Mutations in a minibinder against methylmalonyl-CoA mutase

The starting design was a 91-residue minibinder that laid its first helix across methylmalonyl-CoA mutase, with its second helix beside the last helix of the target sequence. The structures and all effects on binding described here were computed, not measured.

Target: MNAAVKPRILIGKPGLDGHDRGAKYVAQILRDAGFEVIYTGIRRSPEQIVDTAVQEDVAAIGLSLLSGAHLALFTRVLELLHDRGADDIVVFGGGTIPPKDIPRLKEMGVAEVFTPGTPARQIVAAIDDCLLHHSVM

Starting design: LAEALADLRARVVVLRRIKRRMRAVEMEMEGIERSLETGEPPPPPNTGLTREELFVVYRELLPEFEALRREYEPKYEEFRRRVAEAERAAQ

The two are predicted to dock like this:
């Protein structure tokens, strides 16, 4: 316990977009807050993301997405986690997700969706709330 | 206060590892149960075992699951107490 065991969070940016500034920013916020962060880089399939998440025993997956394919990608990640018996892994999102789609994503099982304006402390607090109250039920 | 949060986070890591193993054992047991009921072969790692071998494996899985549950439950109860304490201190 006292050996500073940290929850691991996987940050992924699936799809073909080469720009990952927002995802790297969130990764640094979480590292500064005391999480261990695994950044998969760009162009990872949902299968690769979930394989890594399970292999590395992450507590949460953050997906940084451009709009257009976000519903399908979140759906696939959630399905793969369920099939692996890994529903305890919290999934959250960020990037350019249309606000009208956020309720749908939460209904599907995405725990939180952050906008570019979400303060760093709010991101950390929301993730801690999910981990402390939901990931171990 | 920061030390309390780090402790709670570390406990989440430990609890999740135990729960993941419990779920894996549970899924293996469920696969055997379905195979014995339907006659279809179970998924790996028990594919190809005879009915009698499946019963042997199933009986070995039961104490493994129980041992994991006995480790998990007191740790979960202590964790829940500490979460409640931390939340009260923050109010």
């Amino acid at each position: 316990m006292n050996a500073a065991v940290k929850p691991r969070i996987l940050i992924g940016k699936p799809g073909l977009d080469g720009h990952d500034r927002g995802a790297k920013y969130v990764a640094q916020i979480l590292r500064d807050a005391g999480f261990e962060v695994i950044y998969t880089g760009i162009r990872r399939s949902p299968e690769q993301i979930v394989d890594t998440a399970v292999q590395e025993d992450v507590a949460a997956i953050g997906l940084s997405l451009l709009s257009g394919a976000h519903l399908a990608l979140f759906t696939r990640v959630l399905e793969l986690l369920h099939d692996r018996g890994a529903d305890d892994i919290v999934v959250f999102g960020g990037g350019t997700i249309p606000p009208k789609d956020i309720p749908r994503l939460k209904e599907m099982g995405v725990a939180e969706v952050f906008t570019p304006g979400t303060p760093a402390r709010q991101i950390v607090a929301a993730i801690d709330d999910c981990l402390l109250h939901h990931s171990v039920m | 206060l920061a030390e309390a949060l780090a402790d709670l986070r570390a406990r989440v890591v430990v609890l999740r590892r135990i729960k993941r193993r419990m779920r894996a054992v549970e899924m293996e047991m469920e696969g055997i149960e379905r195979s014995l009921e339907t006659g279809e072969p179970p998924p790996p790692p028990n594919t190809g075992l005879t009915r009698e071998e499946l019963f042997v494996v199933y009986r070995e899985l039961l104490p493994e699951f129980e041992a994991l549950r006995r480790e998990y439950e007191p740790k979960y109860e202590e964790f829940r107490r500490r979460v409640a304490e931390a939340e009260r201190a923050a109010q």

Along helix 1, binder R16, R17 and R20 formed salt bridges in an acidic patch made by target loop residues D57 and D88, while binder R9 paired with target D128. Binder L8, V12 and L15, with Y76 and F79 from helix 2, covered the hydrophobic target residues L132 and V136.

The first mutant, L5N with R9F in helix 1, was predicted to impair binding. N5 let go of target D128, and F9 traded the salt bridge to that residue for packing against target K6, P7, D128, L131 and L132. The added hydrophobic contact apparently did not cover the combined losses.

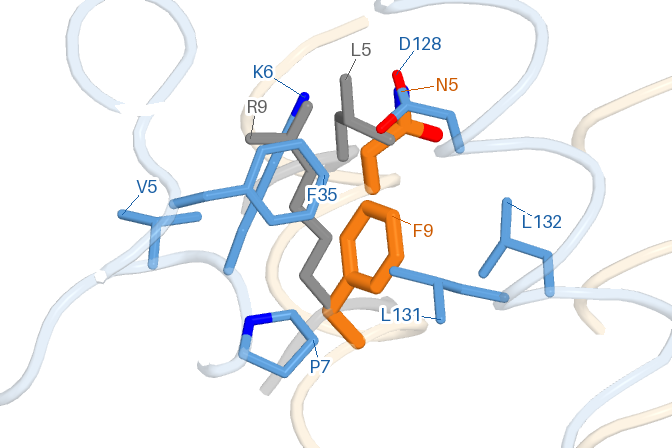
R9F and L5N near target P7, D128 and L132, with old side chains gray, new ones orange and target residues blue. Dashes in these pictures mark polar contacts in a single prediction; the description keeps to bonds found in a majority of the models.

L8A with R23S gave a poorer predicted binder than the start. Alanine only grazed target L132, which leucine had covered, and serine lost arginine's contact with target G85. Either shortening could have been responsible.

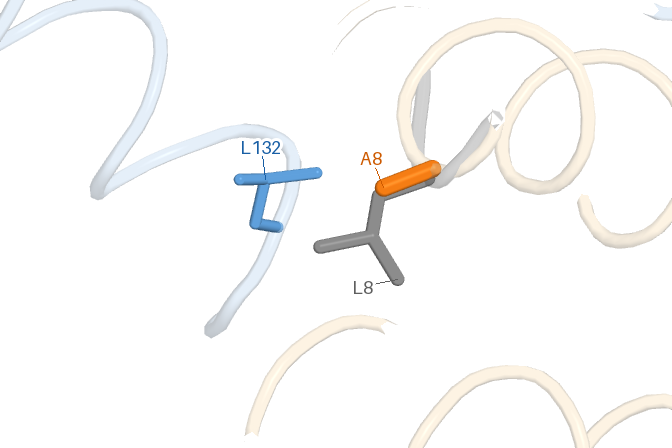
L8A beside target L132.

Combining R9Y and M27A was predicted to destabilize the complex. Tyrosine replaced the salt bridge to target D128 with a hydrogen bond, and alanine no longer reached target R84 and G85. Binder V13 also lost target V5 and P7, so the ring may have disturbed neighboring packing.

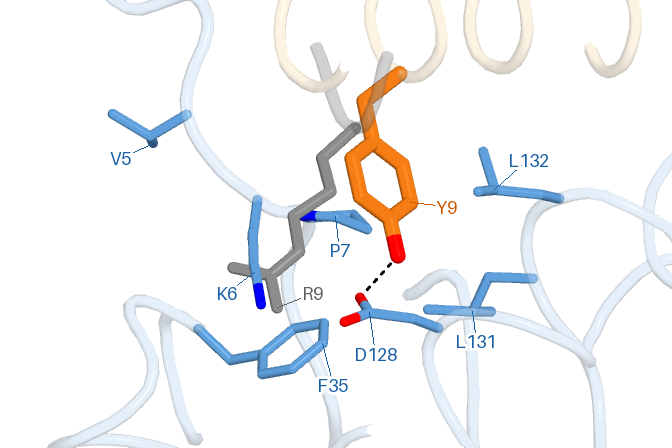
R9Y among target K6, P7, D128 and L132.

V12K and K19L together were predicted to diminish binding. Their contacts with target L132 and M137, respectively, became marginal, and binder L15, Y72 and Y76 all came away from target V136. A lysine at position 12 probably suited this hydrophobic surface badly, although its effect was not isolated.

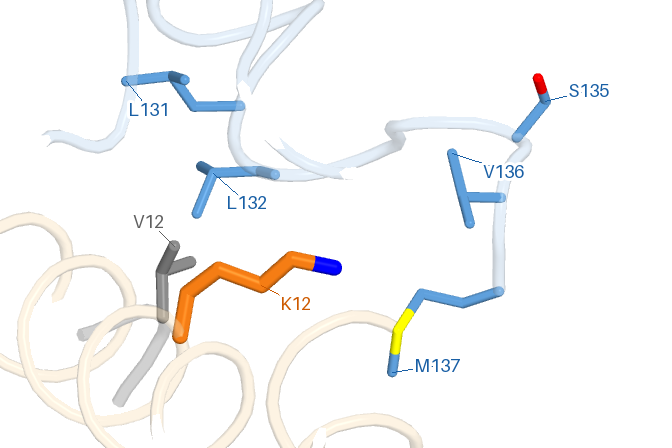
V12K facing target L131, L132 and V136.

The R16I, K19W mutant was a far poorer predicted binder. Isoleucine could not reproduce arginine's salt bridges to target D57 and D88, and tryptophan replaced a lysine that had hydrogen-bonded to the backbone of target M137. The mutant could not be placed reliably, so its new contacts were unknown.

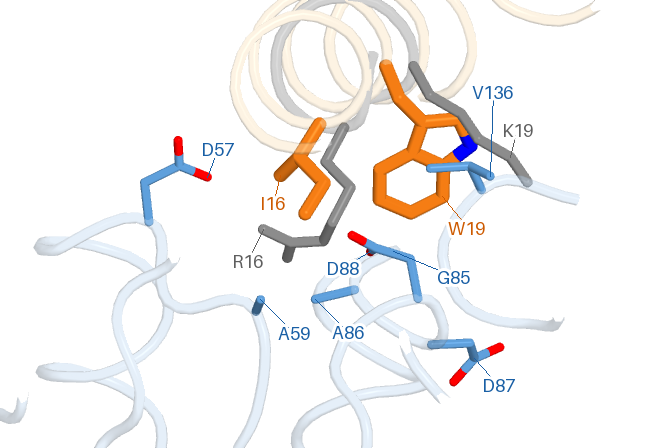
R16I and K19W laid onto the earlier design's pose, near target D57, D88 and V136.

R9D with R16T was predicted to impair binding severely, and no dependable arrangement emerged. Aspartate put a negative charge where arginine had paired with target D128, while threonine offered no charge to target D57 and D88. Poor electrostatic complementarity was a likely cause.

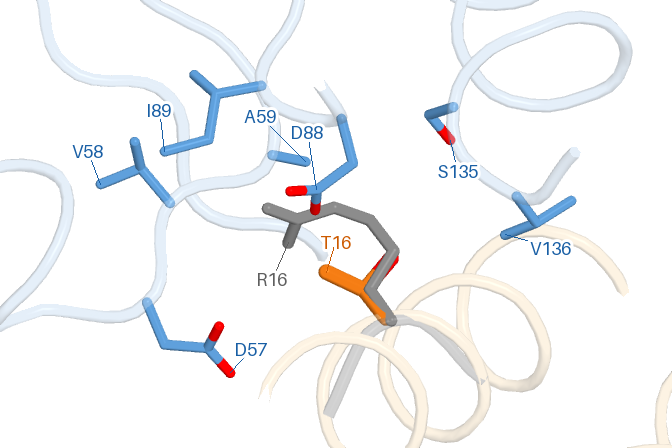
R16T superimposed on the earlier design's pose, beside target D57, V58 and D88.

R9Q with R17N left predicted binding about the same, and the starting design was retained. Glutamine gave up the salt bridge to target D128, and asparagine the one to target D57. Neither arginine seemed essential, though new packing of binder L5 against target L132 and binder V12 against target V136 may have compensated.

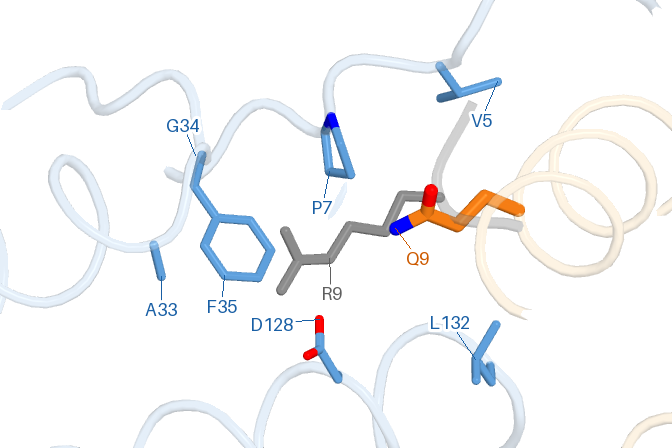
R9Q near target P7, F35 and D128.

R20K in helix 1 and Y76H in helix 2 were together predicted to diminish binding. Lysine paired with target D57, abandoning arginine's contacts with target A86 and D88, and binder R23 and M27 lost packing nearby. Histidine hydrogen-bonded to the backbone of target V136, where tyrosine had made a packing contact. Keeping the charge at position 20 thus did not preserve its partners.

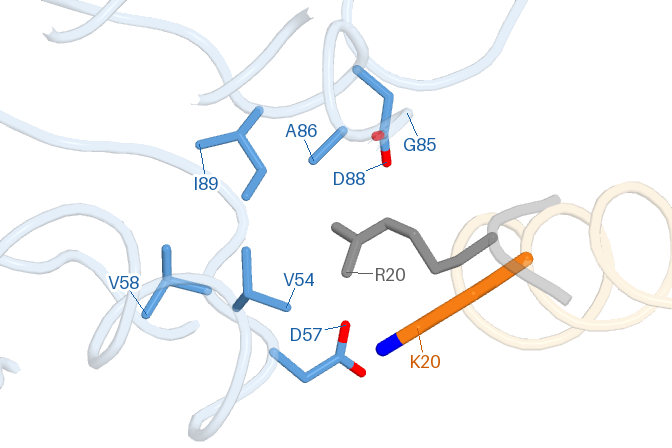
R20K with target D57, A86 and D88.

Pairing L8F with R16V produced a poorer predicted binder. Phenylalanine kept the contact with target L132, but valine rested against target S135 and lost arginine's links to target D57, D88 and the V58 backbone. Binder R20 took over that backbone hydrogen bond, which may have limited the damage.

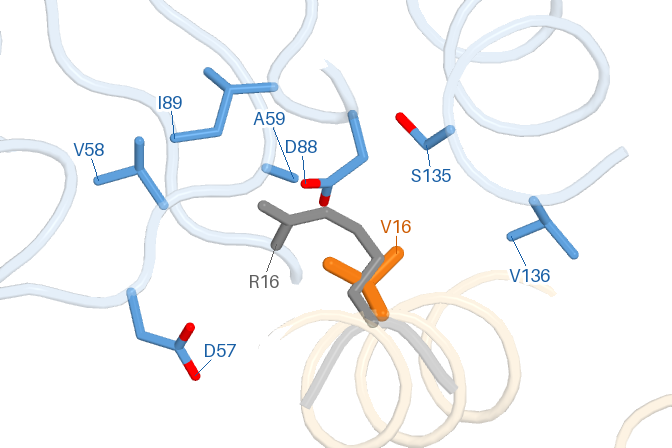
R16V near target D57, D88 and S135.

K19D with R23N was predicted to destabilize the complex greatly. The original side chains had touched target M137 and G85, but the mutant's position was too uncertain to assign contacts. Removing positive charges and adding a negative one near target D88 plausibly made the approach unfavorable.

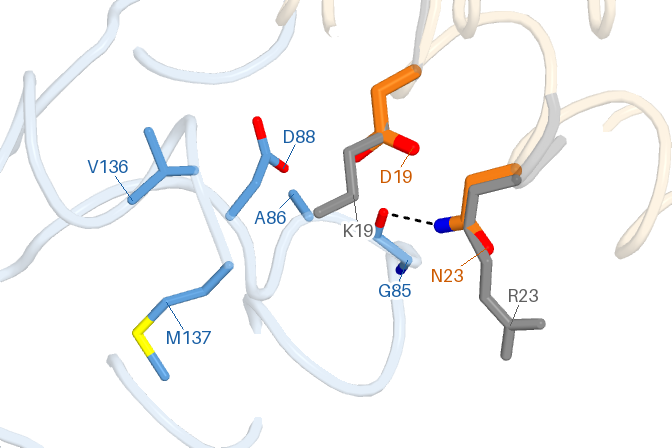
K19D and R23N near target G85, D88 and M137.

Next came V12S with V13A, a much poorer predicted binder. Serine exchanged packing against target L132 for hydrogen bonds to target S135 and the L131 backbone, while alanine kept little of valine's contact with target V5 and P7. The new polar bonds were apparently no substitute for a close hydrophobic fit.

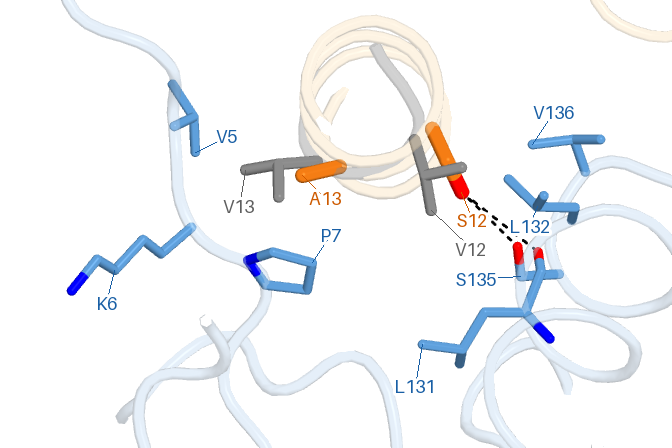
V12S and V13A among target V5, P7, L132 and S135.

L5Y and R16E were predicted to diminish binding sharply, leaving no trustworthy model of the complex. L5 had lain against target D128, and R16 had bridged target D57 and D88. Glutamate would be expected to repel those last aspartates, though tyrosine may also have contributed.

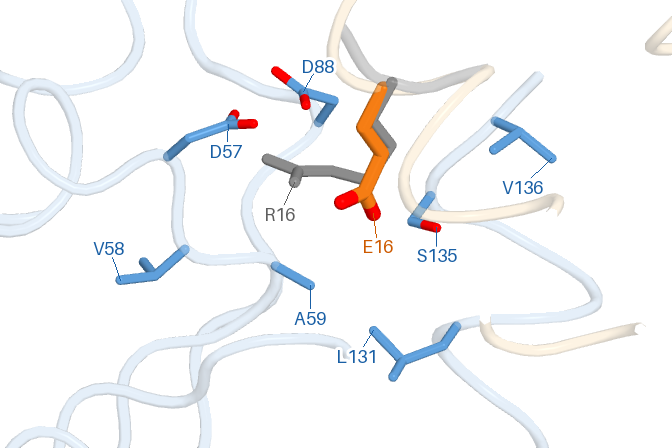
R16E placed on the earlier design's pose, near target D57, A59 and D88.

With L8N and R17V, predicted binding was essentially unchanged, so the start remained the best design so far. Packing against target L132 at position 8 and the salt bridge to target D57 at position 17 both dwindled to glancing contacts. This again suggested that R17 was dispensable, and that position 8 need not be hydrophobic.

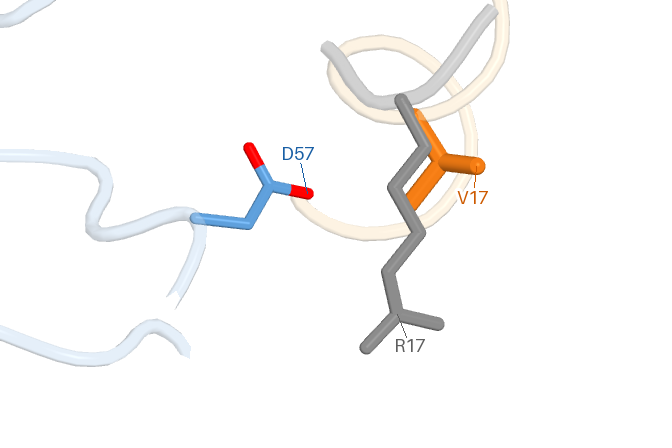
R17V beside target D57.

L36E in helix 1 and P42V in the following loop were predicted to boost binding, and both were carried forward. Neither position held a lasting target contact before or after. Elsewhere, binder Y72 moved its hydrogen bond from the backbone of target V136 to that of L132, and binder Y76 gained packing against target L132. Any effect was presumably indirect, and the contacts did not reveal its mechanism.

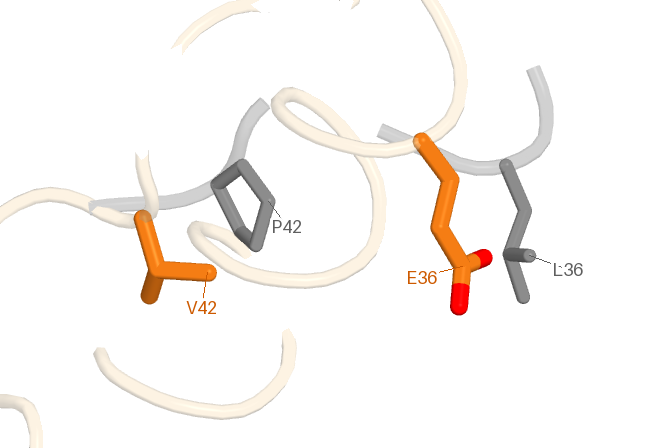
L36E and P42V, with no target residue close enough to draw.

On that background, Y72L and Y76H in helix 2 were predicted to stabilize the complex further, making this the best design so far. Leucine gave up tyrosine's hydrogen bond but settled against target L132 and V136. Histidine stayed against target L132 and H133 and added a hydrogen bond to target D129, while binder R16 regained a salt bridge to target D57 lost in the previous step. Y76H had earlier appeared in a poorer predicted binder, so its value may depend on the accompanying mutations.

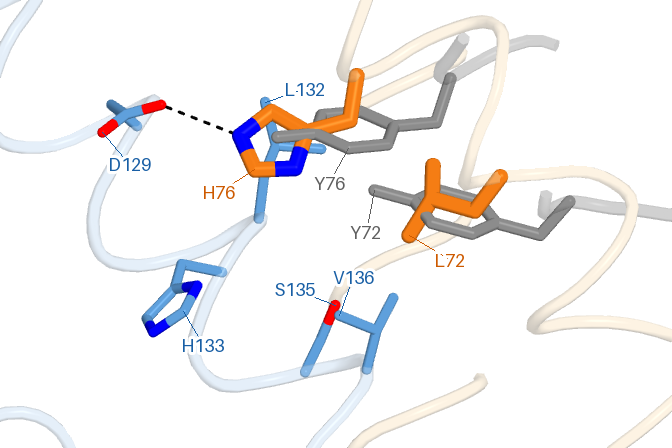
Y76H and Y72L beside target D129, L132, H133 and V136.

Adding K19R and F79Y to this design was predicted to impair binding. Arginine kept the hydrogen bond that lysine now made to the backbone of target H134. Tyrosine, however, lost phenylalanine's packing against target A125, D128, D129 and L132, hinting that the extra hydroxyl fitted poorly, though it was not tested alone.

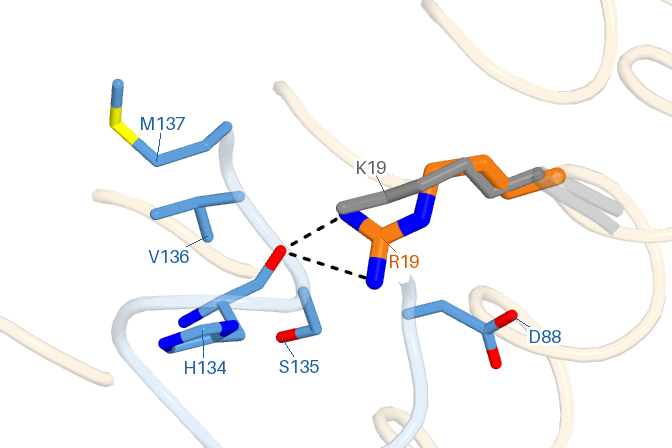
K19R near target D88 and H134.

E3N with K19E made a far poorer predicted binder than the best design so far. Position 3 stayed clear of the target, whereas E19 lost the hydrogen bond to target H134 and brushed target D88. As with K19D, an acid near that aspartate was the likelier problem.

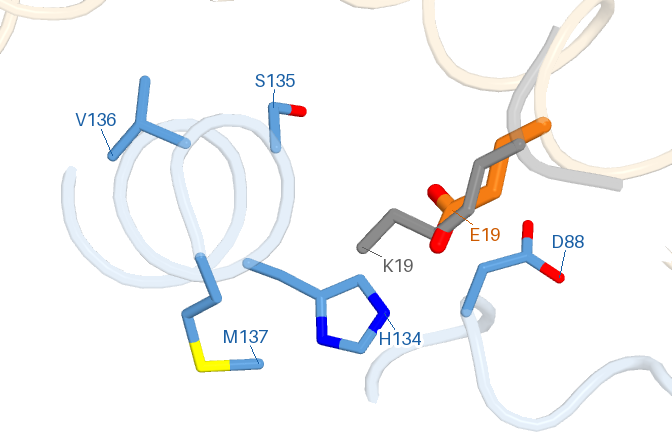
K19E near target D88, H134 and M137.

L8A with M27S was predicted to diminish binding. Alanine again scarcely reached target L132, and serine lost methionine's contact with target R84 and G85. Since L8N had been tolerated alongside R17V, the loss at position 27 may have mattered more.

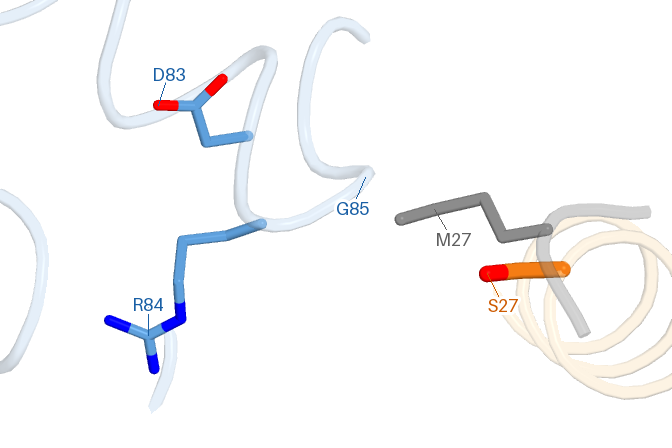
M27S beside target D83, R84 and G85.

The best design overall carried L36E, P42V, Y72L and Y76H. It was a far better predicted binder than the start, with a confidently modelled interface.

Final design: LAEALADLRARVVVLRRIKRRMRAVEMEMEGIERSEETGEPVPPPNTGLTREELFVVYRELLPEFEALRRELEPKHEEFRRRVAEAERAAQ

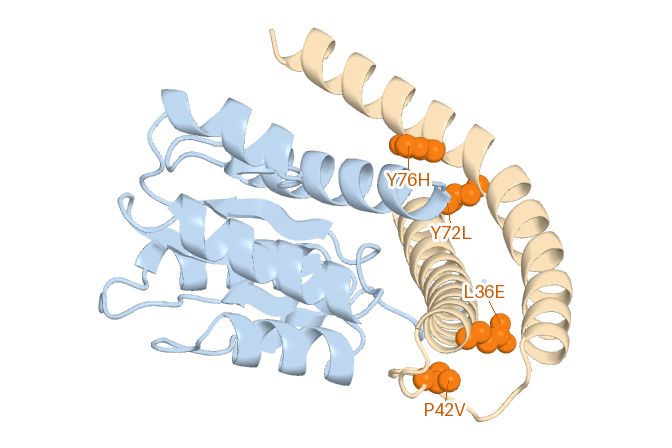
The final complex, with the target pale blue, the binder pale orange and the side chains changed by L36E, P42V, Y72L and Y76H as orange spheres.

Because mutations came in pairs, preferences at single positions remain inferences. The predictions favored a positive face toward target D57 and D88, led by binder R16 and supported by R20, with K19 bonding to the target backbone nearby. They also favored hydrophobic packing, with binder V12, L72 and F79 around target L132, binder V13 against target V5 and P7, and binder M27 reaching target R84 and G85. Binder H76, alongside L72, supplied a hydrogen bond to target D129, and the binder's E36 and V42 pair helped from outside the interface. Binder positions 8, 9 and 17 tolerated some substitutions. The changes to avoid, by these predictions, were replacing R16, placing acids at 16 or 19, making position 12 polar, putting aromatic rings at 9, shortening M27 and adding a hydroxyl to F79.